The target is 4a-hydroxytetrahydrobiopterin dehydratase from Saccharomycetales incertae sedis, and the binder is an antibody Fv, numbered straight along each chain as shown.

Target: MINKISKIPPIKLTSQQITGNLIGLRNWVCKDNNTSISKDFNFKNFEDTWSFLTKISMRSHLIGHHPTIVNTYNKVNLKLTTHDCNGLSDIDFKMAKKFDDYYKNYE

Starting design: VH: EVQLVESGGGLVQPGRSLRLSCTTSGFTFNVFIISWFRQAPGKGLEWVGFIREKADGNTAEYAAFVKGRFTISRDDSRSIAYLQMTSLKPEDTAVYYCSRMTSVFWKVDYWGQGTLVTVSS VL: DILMTQTPLSLSVTPGQPASISCKSSQSLVDWIEWIYLYWYLQKPGQSPQLLIYEASDRASGVPERFSGSGSGTDFTLKIRRVEAEDVGVYYCMQTKQTPFTFGQGTKVEIK

Predicted complex (target, then binder):
């Protein structure tokens, strides 16, 4: 098993940085007192849903940064946080954008 | 709706000073980096410098050619950024643009219309 | 400093035909999380630059689907599937991986 592991410690974002960078993401919202971001995803059918889940799981493992995933049938909630800094870091936002890019194929 | 409008350009003699303003509207100014770029007549684009958002302490960085002559500042209460230019040289002749930049993605997404600065005797 | 090299510097295209512009960087524009700090801008005659493509391949809001970006590492390409008259202008690639932010020399696209 090979994944990419950051050698640079994550830096916690300020509330202002979070606000400014959420503008660049669609339908991601802050949760847990600005320590996480979350988005709901909807799909046409279960096959598309699990295809998406497979893509994000492989990306998450490659980066070594895993979201909380909640799935029921054709609905997925993803939540991102950086435990090492007890909040949000640039990793969460970059991964959120990558997940949005995968989702474009299912819209 | 997002707008950046540069002003303050004009004709100045070498060695003189000029202050450019970047007046913004339609977005939350204090959470964005403001970056300045320039374009000499008939030439390509060149980065001048930026000023970070308030949460970062409004630190600024500059291109090597600017060091010591230009200062970037911002007034978050008025949603205005400034480029103070001193010791102007003929090679500073360019259209100057301000732009909006994000702090995580380092993406420049909106540009002003530009203001022309001409430095000649 | 990261040197950005565009080819060609000038391109004359029959309307409806494809166009392709190359941008090469002197070092990788990809960080450890595989974010790509490569952007494409179009400057139409008499206008300021407008963002076309960010992260090498993502179209900015309002950009027609005929524009596409690709590449990673040090080699990047902007393609226009069918060039229209409104696509004339100068195209620039830019990197924000590190300061100073740098641009390619620009590629002037004209209709012939």
């Amino acid at each position: 098993m090979i994944n990419k592991i950051s050698k640079i410690p994550p830096i916690k974002l300020t509330s202002q940085q979070i606000t400014g960078n959420l503008i660049g993401l669609r339908n991601w919202v802050c949760k847990d007192n600005n320590t996480s971001i979350s988005k709901d995803f909807n799909f046409k059918n279960f096959e598309d849903t699990w295809s998406f889940l497979t893509k994000i799981s492989m990306r998450s493992h490659l980066i070594g940064h895993h979201p909380t995933i909640v799935n029921t049938y054709n609905k997925v909630n993803l939540k991102l946080t950086t435990h090492d800094c007890n909040g949000l870091s640039d990793i969460d936002f970059k991964m959120a954008k990558k997940f949005d890019d995968y989702y474009k194929n299912y819209e | 709706e997002v707008q950046l409008v540069e002003s303050g350009g004009g004709l100045v003699q070498p060695g003189r000073s000029l202050r450019l303003s970047c007046t913004t509207s339609g977005f939350t100014f204090n959470v964005f980096i403001i970056s300045w770029f320039r374009q000499a007549p008939g030439k390509g684009l060149e980065w001048v410098g930026f000023i970070r958002e308030k949460a970062d302490g409004n630190t600024a960085e500059y291109a090597a050619f600017v060091k010591g002559r230009f200062t970037i500042s911002r007034d978050d209460s008025r949603s205005i950024a400034y480029l103070q230019m001193t010791s102007l040289k003929p090679e500073d002749t360019a259209v100057y643009y301000c732009s909006r930049m994000t702090s995580v993605f380092w993406k420049v997404d909106y540009w002003g219309q530009g203001t022309l600065v001409t430095v000649s005797s | 400093d990261i040197l950005m090299t565009q080819t060609p510097l000038s391109l004359s295209v029959t309307p409806g035909q494809p166009a392709s512009i190359s941008c090469k960087s002197s070092q990788s524009l990809v960080d450890w999380i595989e974010w790509i700090y490569l952007y494409w801008y179009l400057q139409k005659p008499g206008q300021s630059p407008q963002l076309l493509i960010y992260e090498a391949s993502d179209r900015a809001s309002g950009v027609p689907e005929r524009f596409s970006g690709s590449g990673s590492g040090t080699d990047f390409t902007l393609k226009i599937r069918r060039v229209e008259a409104e696509d004339v202008g100068v195209y620039y690639c830019m990197q924000t991986k590190q300061t100073p932010f740098t641009f390619g020399q620009g590629t002037k696209v004209e209709i012939k």

Nothing here was measured: the structures are computed models, and each substitution's effect comes from comparing the interface scores a structure predictor gives before and after the change.

The first candidate combines VH S103R with VL E34G. It is predicted to impair binding by a wide margin, so the starting design remains the parent. In the parent, VH S103 hydrogen-bonds to target N21, and VL E34 forms salt bridges with target K4 and R59. Neither new residue is placed with confidence, so R103 can't be judged from this pair. Glycine has no side chain to carry a charge, so losing those salt bridges probably contributes.

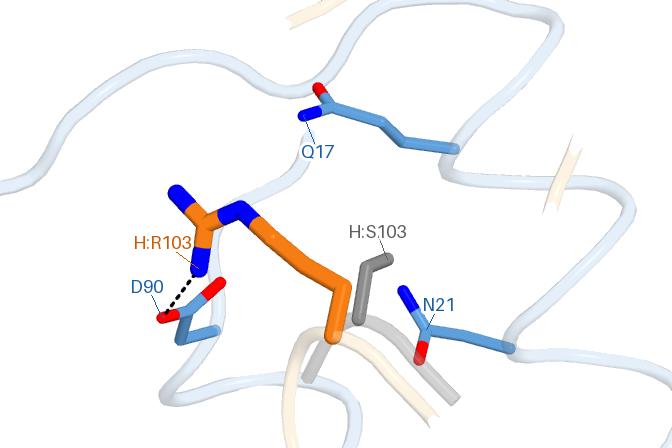
Close-up of VH S103R with target Q17, N21 and D90; the old side chain is gray, the new one orange and the target's residues blue. Dashes in these pictures mark polar contacts in a single prediction; the text counts only contacts that most of the models share.

Next come VH F32Y and VL Y37V, tried together on the same parent. This candidate falls far behind in the prediction and is dropped. VH F32 sits against target I23, while VL Y37 hydrogen-bonds to target K94. The model doesn't settle on a position for either replacement. Valine can't make a side-chain hydrogen bond, which may be part of the problem, but the two effects can't be separated.

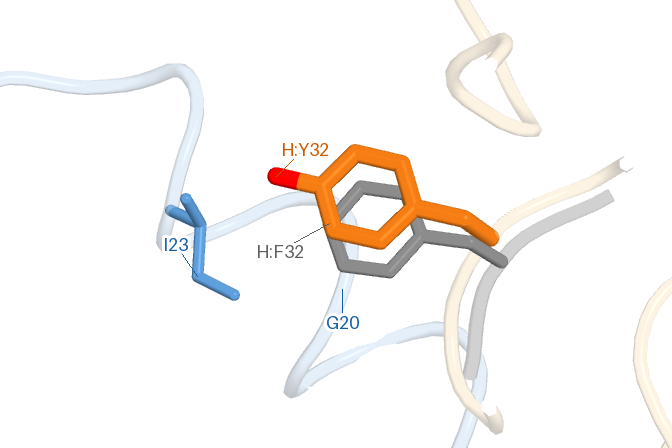
Close-up of VH F32Y with target G20 and I23.

The third candidate carries VH E53L and VL W35F. The pair is expected to help, and by a large amount, so it becomes the parent. VH E53 had a hydrogen bond to target Q17; L53 instead lies against target Q16 and Q17. VL W35 covered target K94 and K97, and the smaller F35 keeps only K94. Nearby, VL E55 moves its salt bridge from target K98 to K97. Leucine may suit the carbon portions of those glutamines, though no variant tests it without F35.

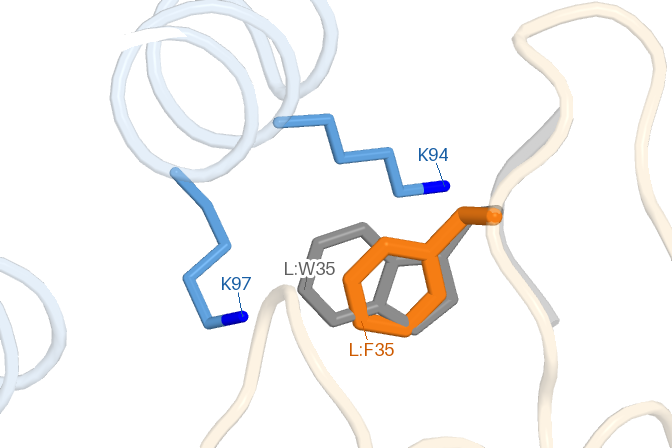
Close-up of VL W35F with target K94 and K97.

On that new parent, the next candidate changes two neighbors in the heavy chain, VH S103Y and VH V104F. It comes out far behind in the prediction, and the parent stays. Y103 gives up the hydrogen bond to target N21 and makes one to target Q17 instead, resting against it too. F104 still touches target L13, N21 and D90 but loses K94, along with the backbone hydrogen bond V104 made to N21. Two larger aromatic rings side by side may be too bulky for this spot.

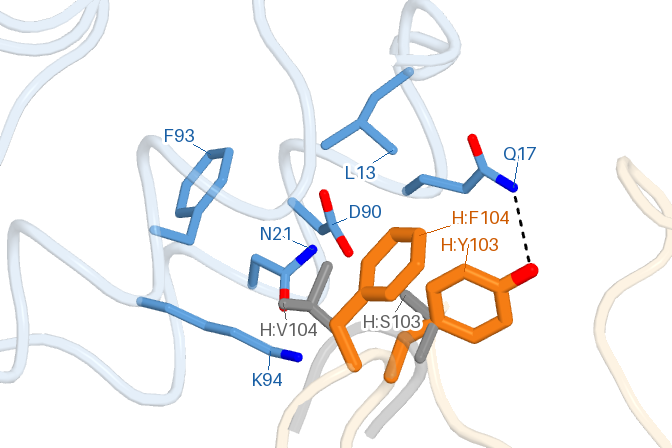
Close-up of VH V104F and VH S103Y with target L13, Q17, N21, D90, F93 and K94.

VH K54T and VH V104Q make up the following candidate. Binding is predicted to suffer badly, and the parent is unchanged. K54 has only a marginal contact with target Q16, whereas V104 nestles among target L13, N21, D90 and K94. Neither new side chain gets a trustworthy position. A reasonable inference is that polar glutamine is a poor replacement for greasy valine here, but K54T changed as well.

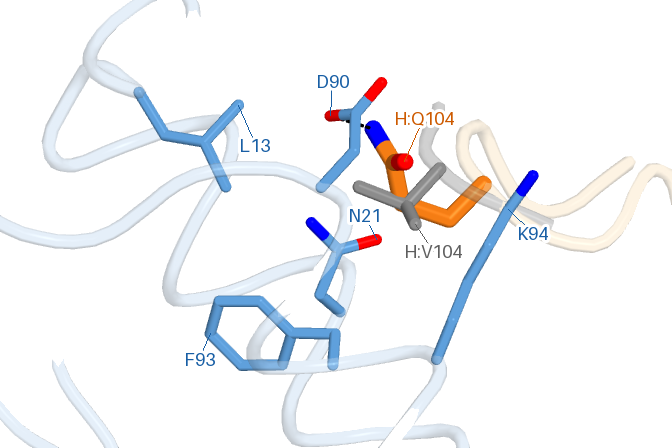
Close-up of VH V104Q with target L13, N21, D90, F93 and K94.

Then two light-chain positions change: VL F35R and VL Y54K. The candidate is expected to hurt binding severely, so it is not kept. F35 lies against target K94, and Y54 just reaches target K97. The predicted positions of both replacements are unreliable, but both add positive charge beside target lysines, and repulsion is a likely contributor.

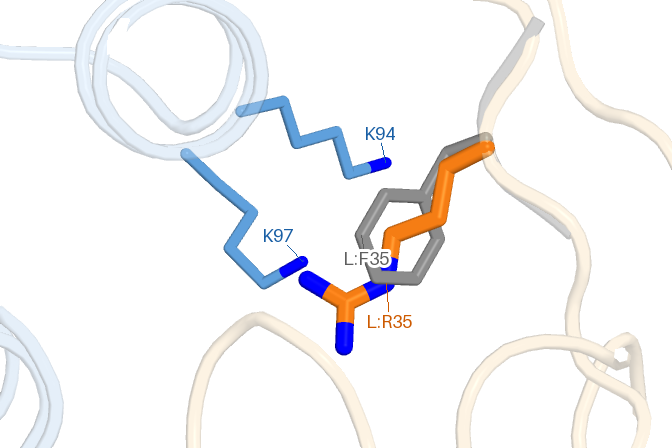
Close-up of VL F35R, laid onto the earlier design's pose, with target K94 and K97.

Three substitutions arrive together in the next candidate: VH W106R, VH K107R and VL W32Y. It comes out ahead in the prediction, by a plain margin, and is the new parent. R106, like W106, has no steady target contact. R107 gains a hydrogen bond from its side chain to the backbone of target G24, where K107 had nothing. Y32 keeps target I5 but gives up S6, I63 and I91. The new bond at R107 is the clearest candidate for the gain, though no variant isolates it.

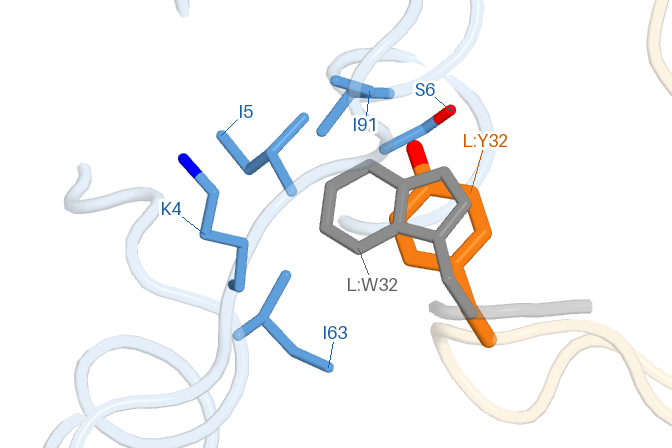
Close-up of VL W32Y with target K4, I5, S6, I63 and I91.

VH D56N and VL I33Q follow. They are predicted to impair binding, clearly but not drastically, and are left behind. D56's hydrogen bond to target Q17 fades to a marginal contact with N56. Q33 actually picks up hydrogen bonds, through its backbone to target R59 and through its side chain to D90, yet it loses contact with I63. Perhaps the new bonds don't repay the cost of burying a polar side chain among isoleucines.

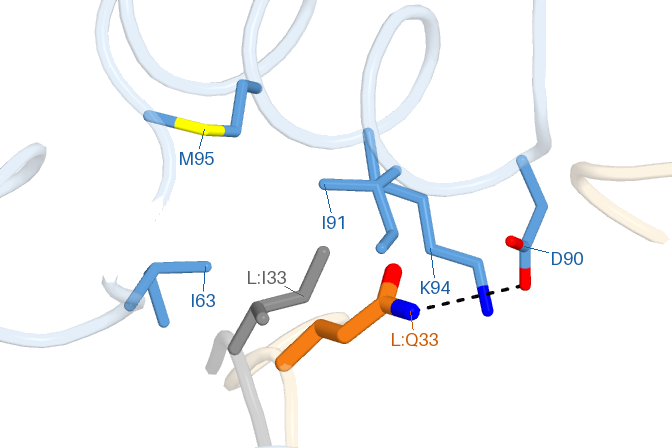
Close-up of VL I33Q with target I63, D90, I91, K94 and M95.

With VH S103L and VL Y32P, the candidate again comes out behind in the prediction, and the parent holds. L103 can't replace S103's hydrogen bond to target N21 and lies against Q17 instead. P32 has only a trace of Y32's contact with target I5, and VH V104 loses its contact with L13. The missing polar partner for N21 is a plausible reason, shared with whatever proline does.

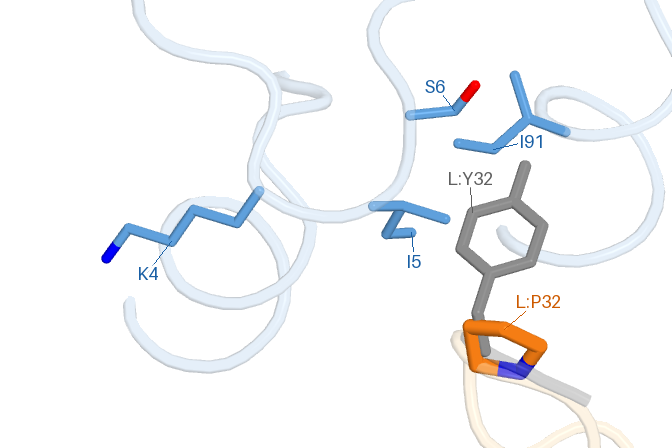
Close-up of VL Y32P with target K4, I5, S6 and I91.

The next candidate brings arginine back to the heavy chain as VH S103R, now alongside VL F35L. This time the prediction improves plainly, and both substitutions are carried forward. R103 keeps the hydrogen bond to target N21, adds a salt bridge with D90 and covers Q17 and G20. L35 touches target K94, K97 and K98, where F35 reached only K94. Arginine's positive charge suits D90, which likely helps, but the shares of the two substitutions remain unknown.

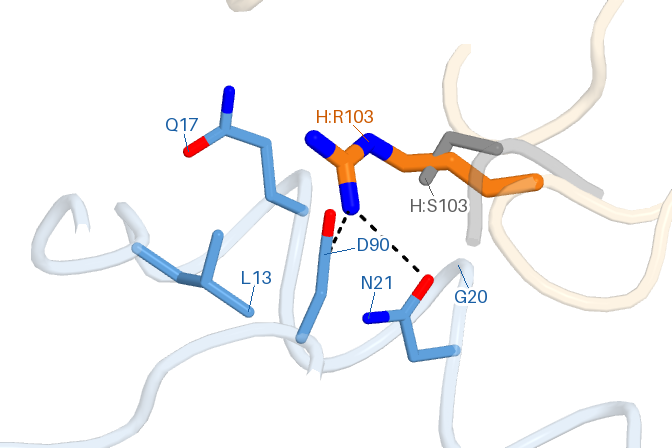
Close-up of VH S103R with target L13, Q17, G20, N21 and D90.

VH G57D and VL Y32W are tested next. The outcome is about level with the parent, which is retained. Neither G57 nor D57 has a steady target contact. W32 touches target I5, S6, I63 and I91, where Y32 now meets only I91. That extra contact brings no predicted gain, and the contacts don't explain why.

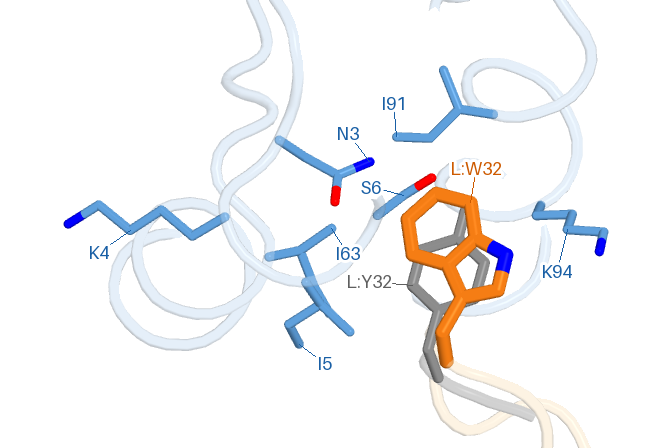
Close-up of VL Y32W with target N3, K4, I5, S6, I63, I91 and K94.

VL D31E and VL L35Y come as a pair within one loop. They are expected to hurt, by a plain margin, and the parent stays. E31 keeps the salt bridge with target K94. Y35 adds side-chain hydrogen bonds to the backbone of target F93 and K94 but loses its contact with K98, while neighboring VL I33 lets go of M95. The larger ring may disturb the packing around it, despite the added bonds.

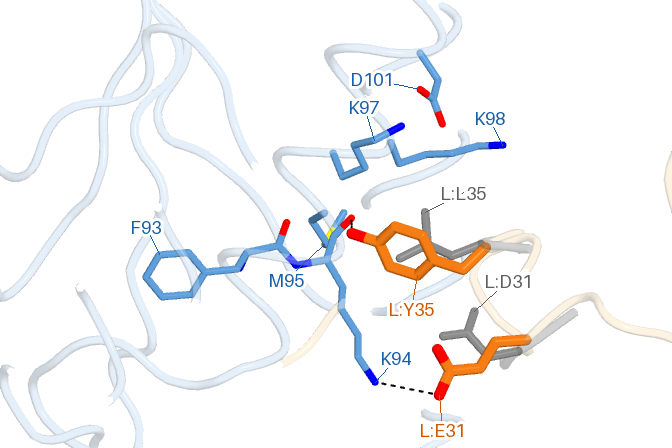
Close-up of VL L35Y and VL D31E with target F93, K94, M95, K97, K98 and D101.

VL Y32W returns, this time with VH T102S. Once more the prediction hardly moves, and the parent is kept. T102 only grazes target I23, and S102 loses even that. W32 lies against target I63 and I91. Tyrosine and tryptophan look interchangeable at VL 32 in this background.

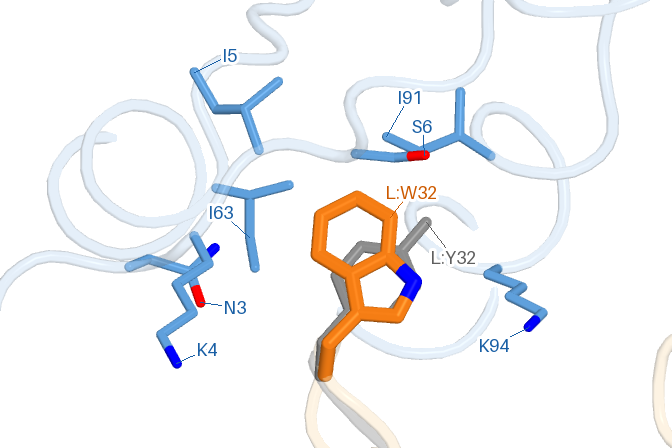
Close-up of VL Y32W with target N3, K4, I5, S6, I63, I91 and K94.

Another candidate carries VH R103G and VL E34M. It falls far behind in the prediction and is discarded. G103 gives up the salt bridge with target D90, the hydrogen bond to N21 and the contacts with Q17 and G20. M34 loses both the salt bridge with target R59 and the backbone hydrogen bond to K98. Two charged contacts vanish at once, a likely reason for so large a drop, though not one that ranks them.

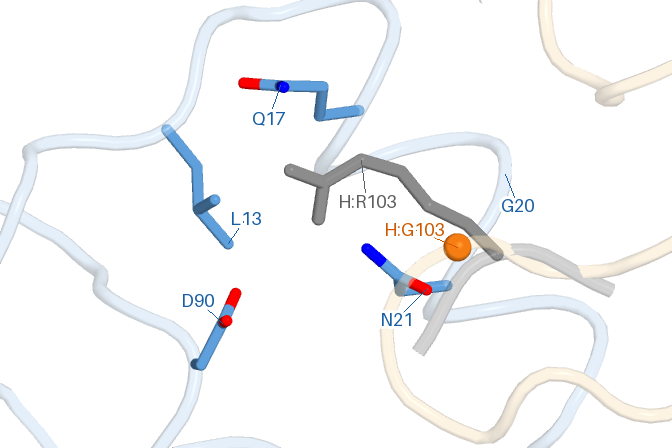
Close-up of VH R103G with target L13, Q17, G20, N21 and D90.

VH R107K and VL D31V are the next two. Predicted binding drops sharply, so neither is adopted. K107 loses the hydrogen bond to the backbone of target G24, and V31 loses the salt bridge with target K94. Valine carries no charge to offer that lysine, which probably matters, and the arginine-to-lysine change may add to it.

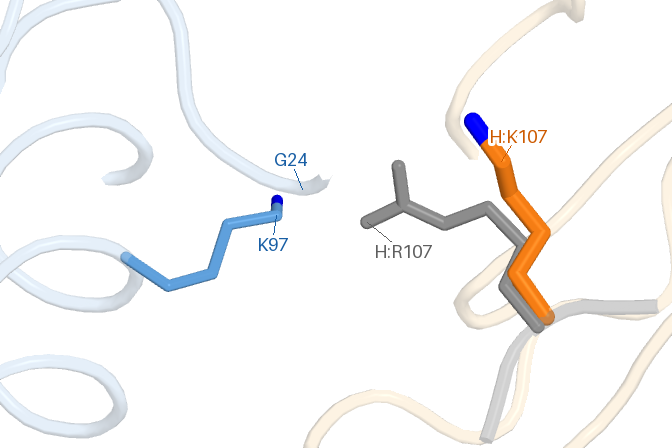
Close-up of VH R107K with target G24 and K97.

VH D56T joins VL L35W in the following candidate. It is expected to weaken binding greatly, and the parent survives. T56 trades D56's hydrogen bond to target Q17 for a faint touch. W35 still covers target K94 and K97 but not K98, and VH R107 loses its bond to G24 and ends up near the like-charged K97. Tryptophan's bulk may be what shifts the surroundings.

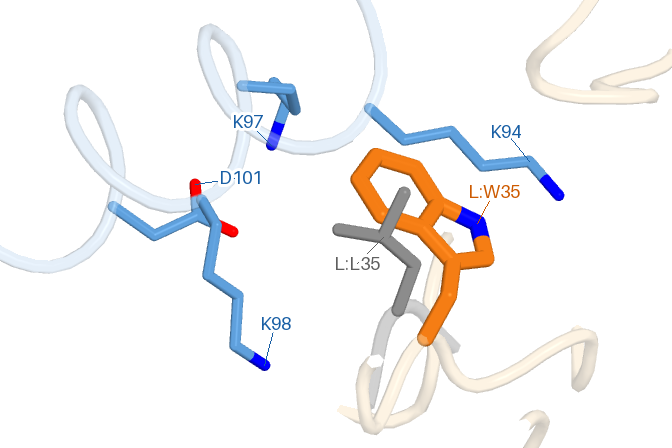
Close-up of VL L35W with target K94, K97, K98 and D101.

Three positions change in the candidate after that: VH F32N, VL L35I and VL E55R. It lands far behind in the prediction and goes no further. N32 barely meets target I23, and I35 keeps K97 but not K94 or K98. R55 finds a salt bridge with target D101, yet it now faces K97 and K104 with the same charge, where E55 had a salt bridge with K97. That charge reversal is a likely cost.

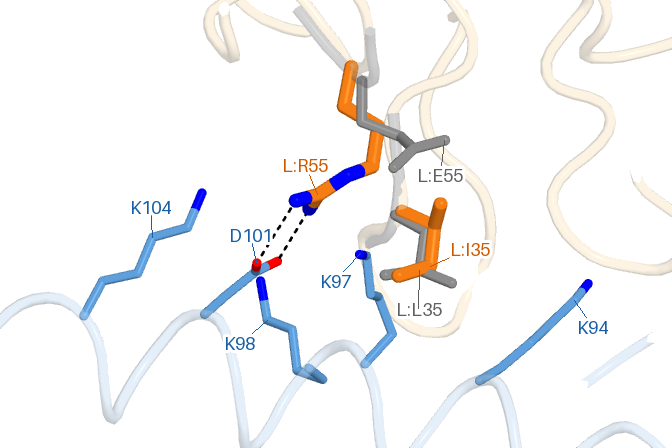
Close-up of VL L35I and VL E55R with target K94, K97, K98, D101 and K104.

VH F32I, VH V104I and VL I33Y are then combined. The result is essentially a tie, and the parent is kept. I32 still rests against target I23, I104 keeps its contacts with N21, D90 and K94, and Y33 holds on to I63, I91, K94 and M95. Contacts at all three positions survive, which fits the lack of change.

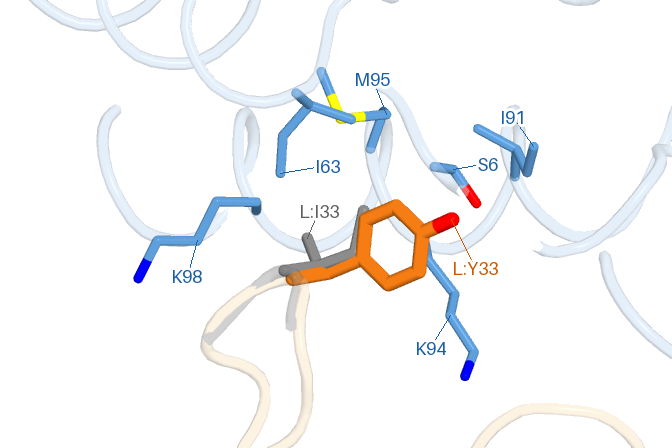
Close-up of VL I33Y with target S6, I63, I91, K94, M95 and K98.

That leaves the parent formed by VH S103R and VL F35L as the best design overall, predicted to be far better than the start. It differs from the start by VH E53L, S103R, W106R and K107R, and VL W32Y and W35L.

Final design: VH: EVQLVESGGGLVQPGRSLRLSCTTSGFTFNVFIISWFRQAPGKGLEWVGFIRLKADGNTAEYAAFVKGRFTISRDDSRSIAYLQMTSLKPEDTAVYYCSRMTRVFRRVDYWGQGTLVTVSS VL: DILMTQTPLSLSVTPGQPASISCKSSQSLVDYIELIYLYWYLQKPGQSPQLLIYEASDRASGVPERFSGSGSGTDFTLKIRRVEAEDVGVYYCMQTKQTPFTFGQGTKVEIK

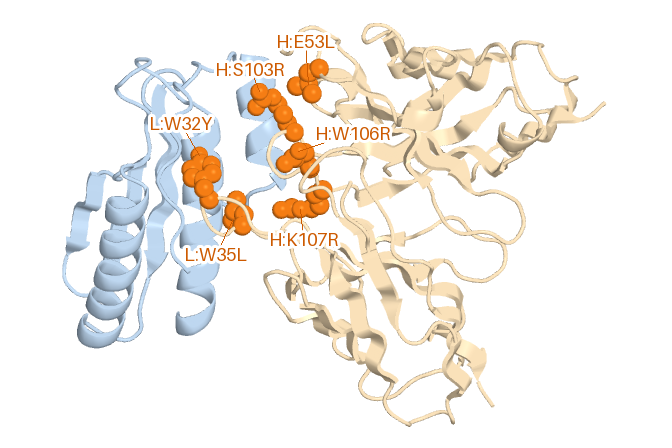
The whole final complex, with the target pale blue, the binder pale orange and the side chains that differ from the start shown as orange spheres.

So what does this target want from a binder? The predictions favor a heavy chain that pairs greasy and polar contacts. VH 32 and 104 want a hydrophobic side chain: F or I at 32, V or I at 104. VH 103 does best with R, which reaches target N21 and D90, although R also appeared in the failed first pair. VH D56 is worth keeping for target Q17, and R at 107 for G24.

The light chain faces a lysine-rich patch, so the predictions favor acids at VL 31, 34 and 55; D58, never varied, also forms salt bridges there. VL 33 accepts I or Y beside target I63 and I91, and VL 32 accepts Y or W. VL 35 is the fussiest: L is in the best design, while R, Y, W and I all appear in losing candidates.

What to avoid is added positive charge near target K94 and K97, polar replacements at the greasy positions, and loss of the acids. Every candidate combined substitutions, so these are leanings rather than isolated effects.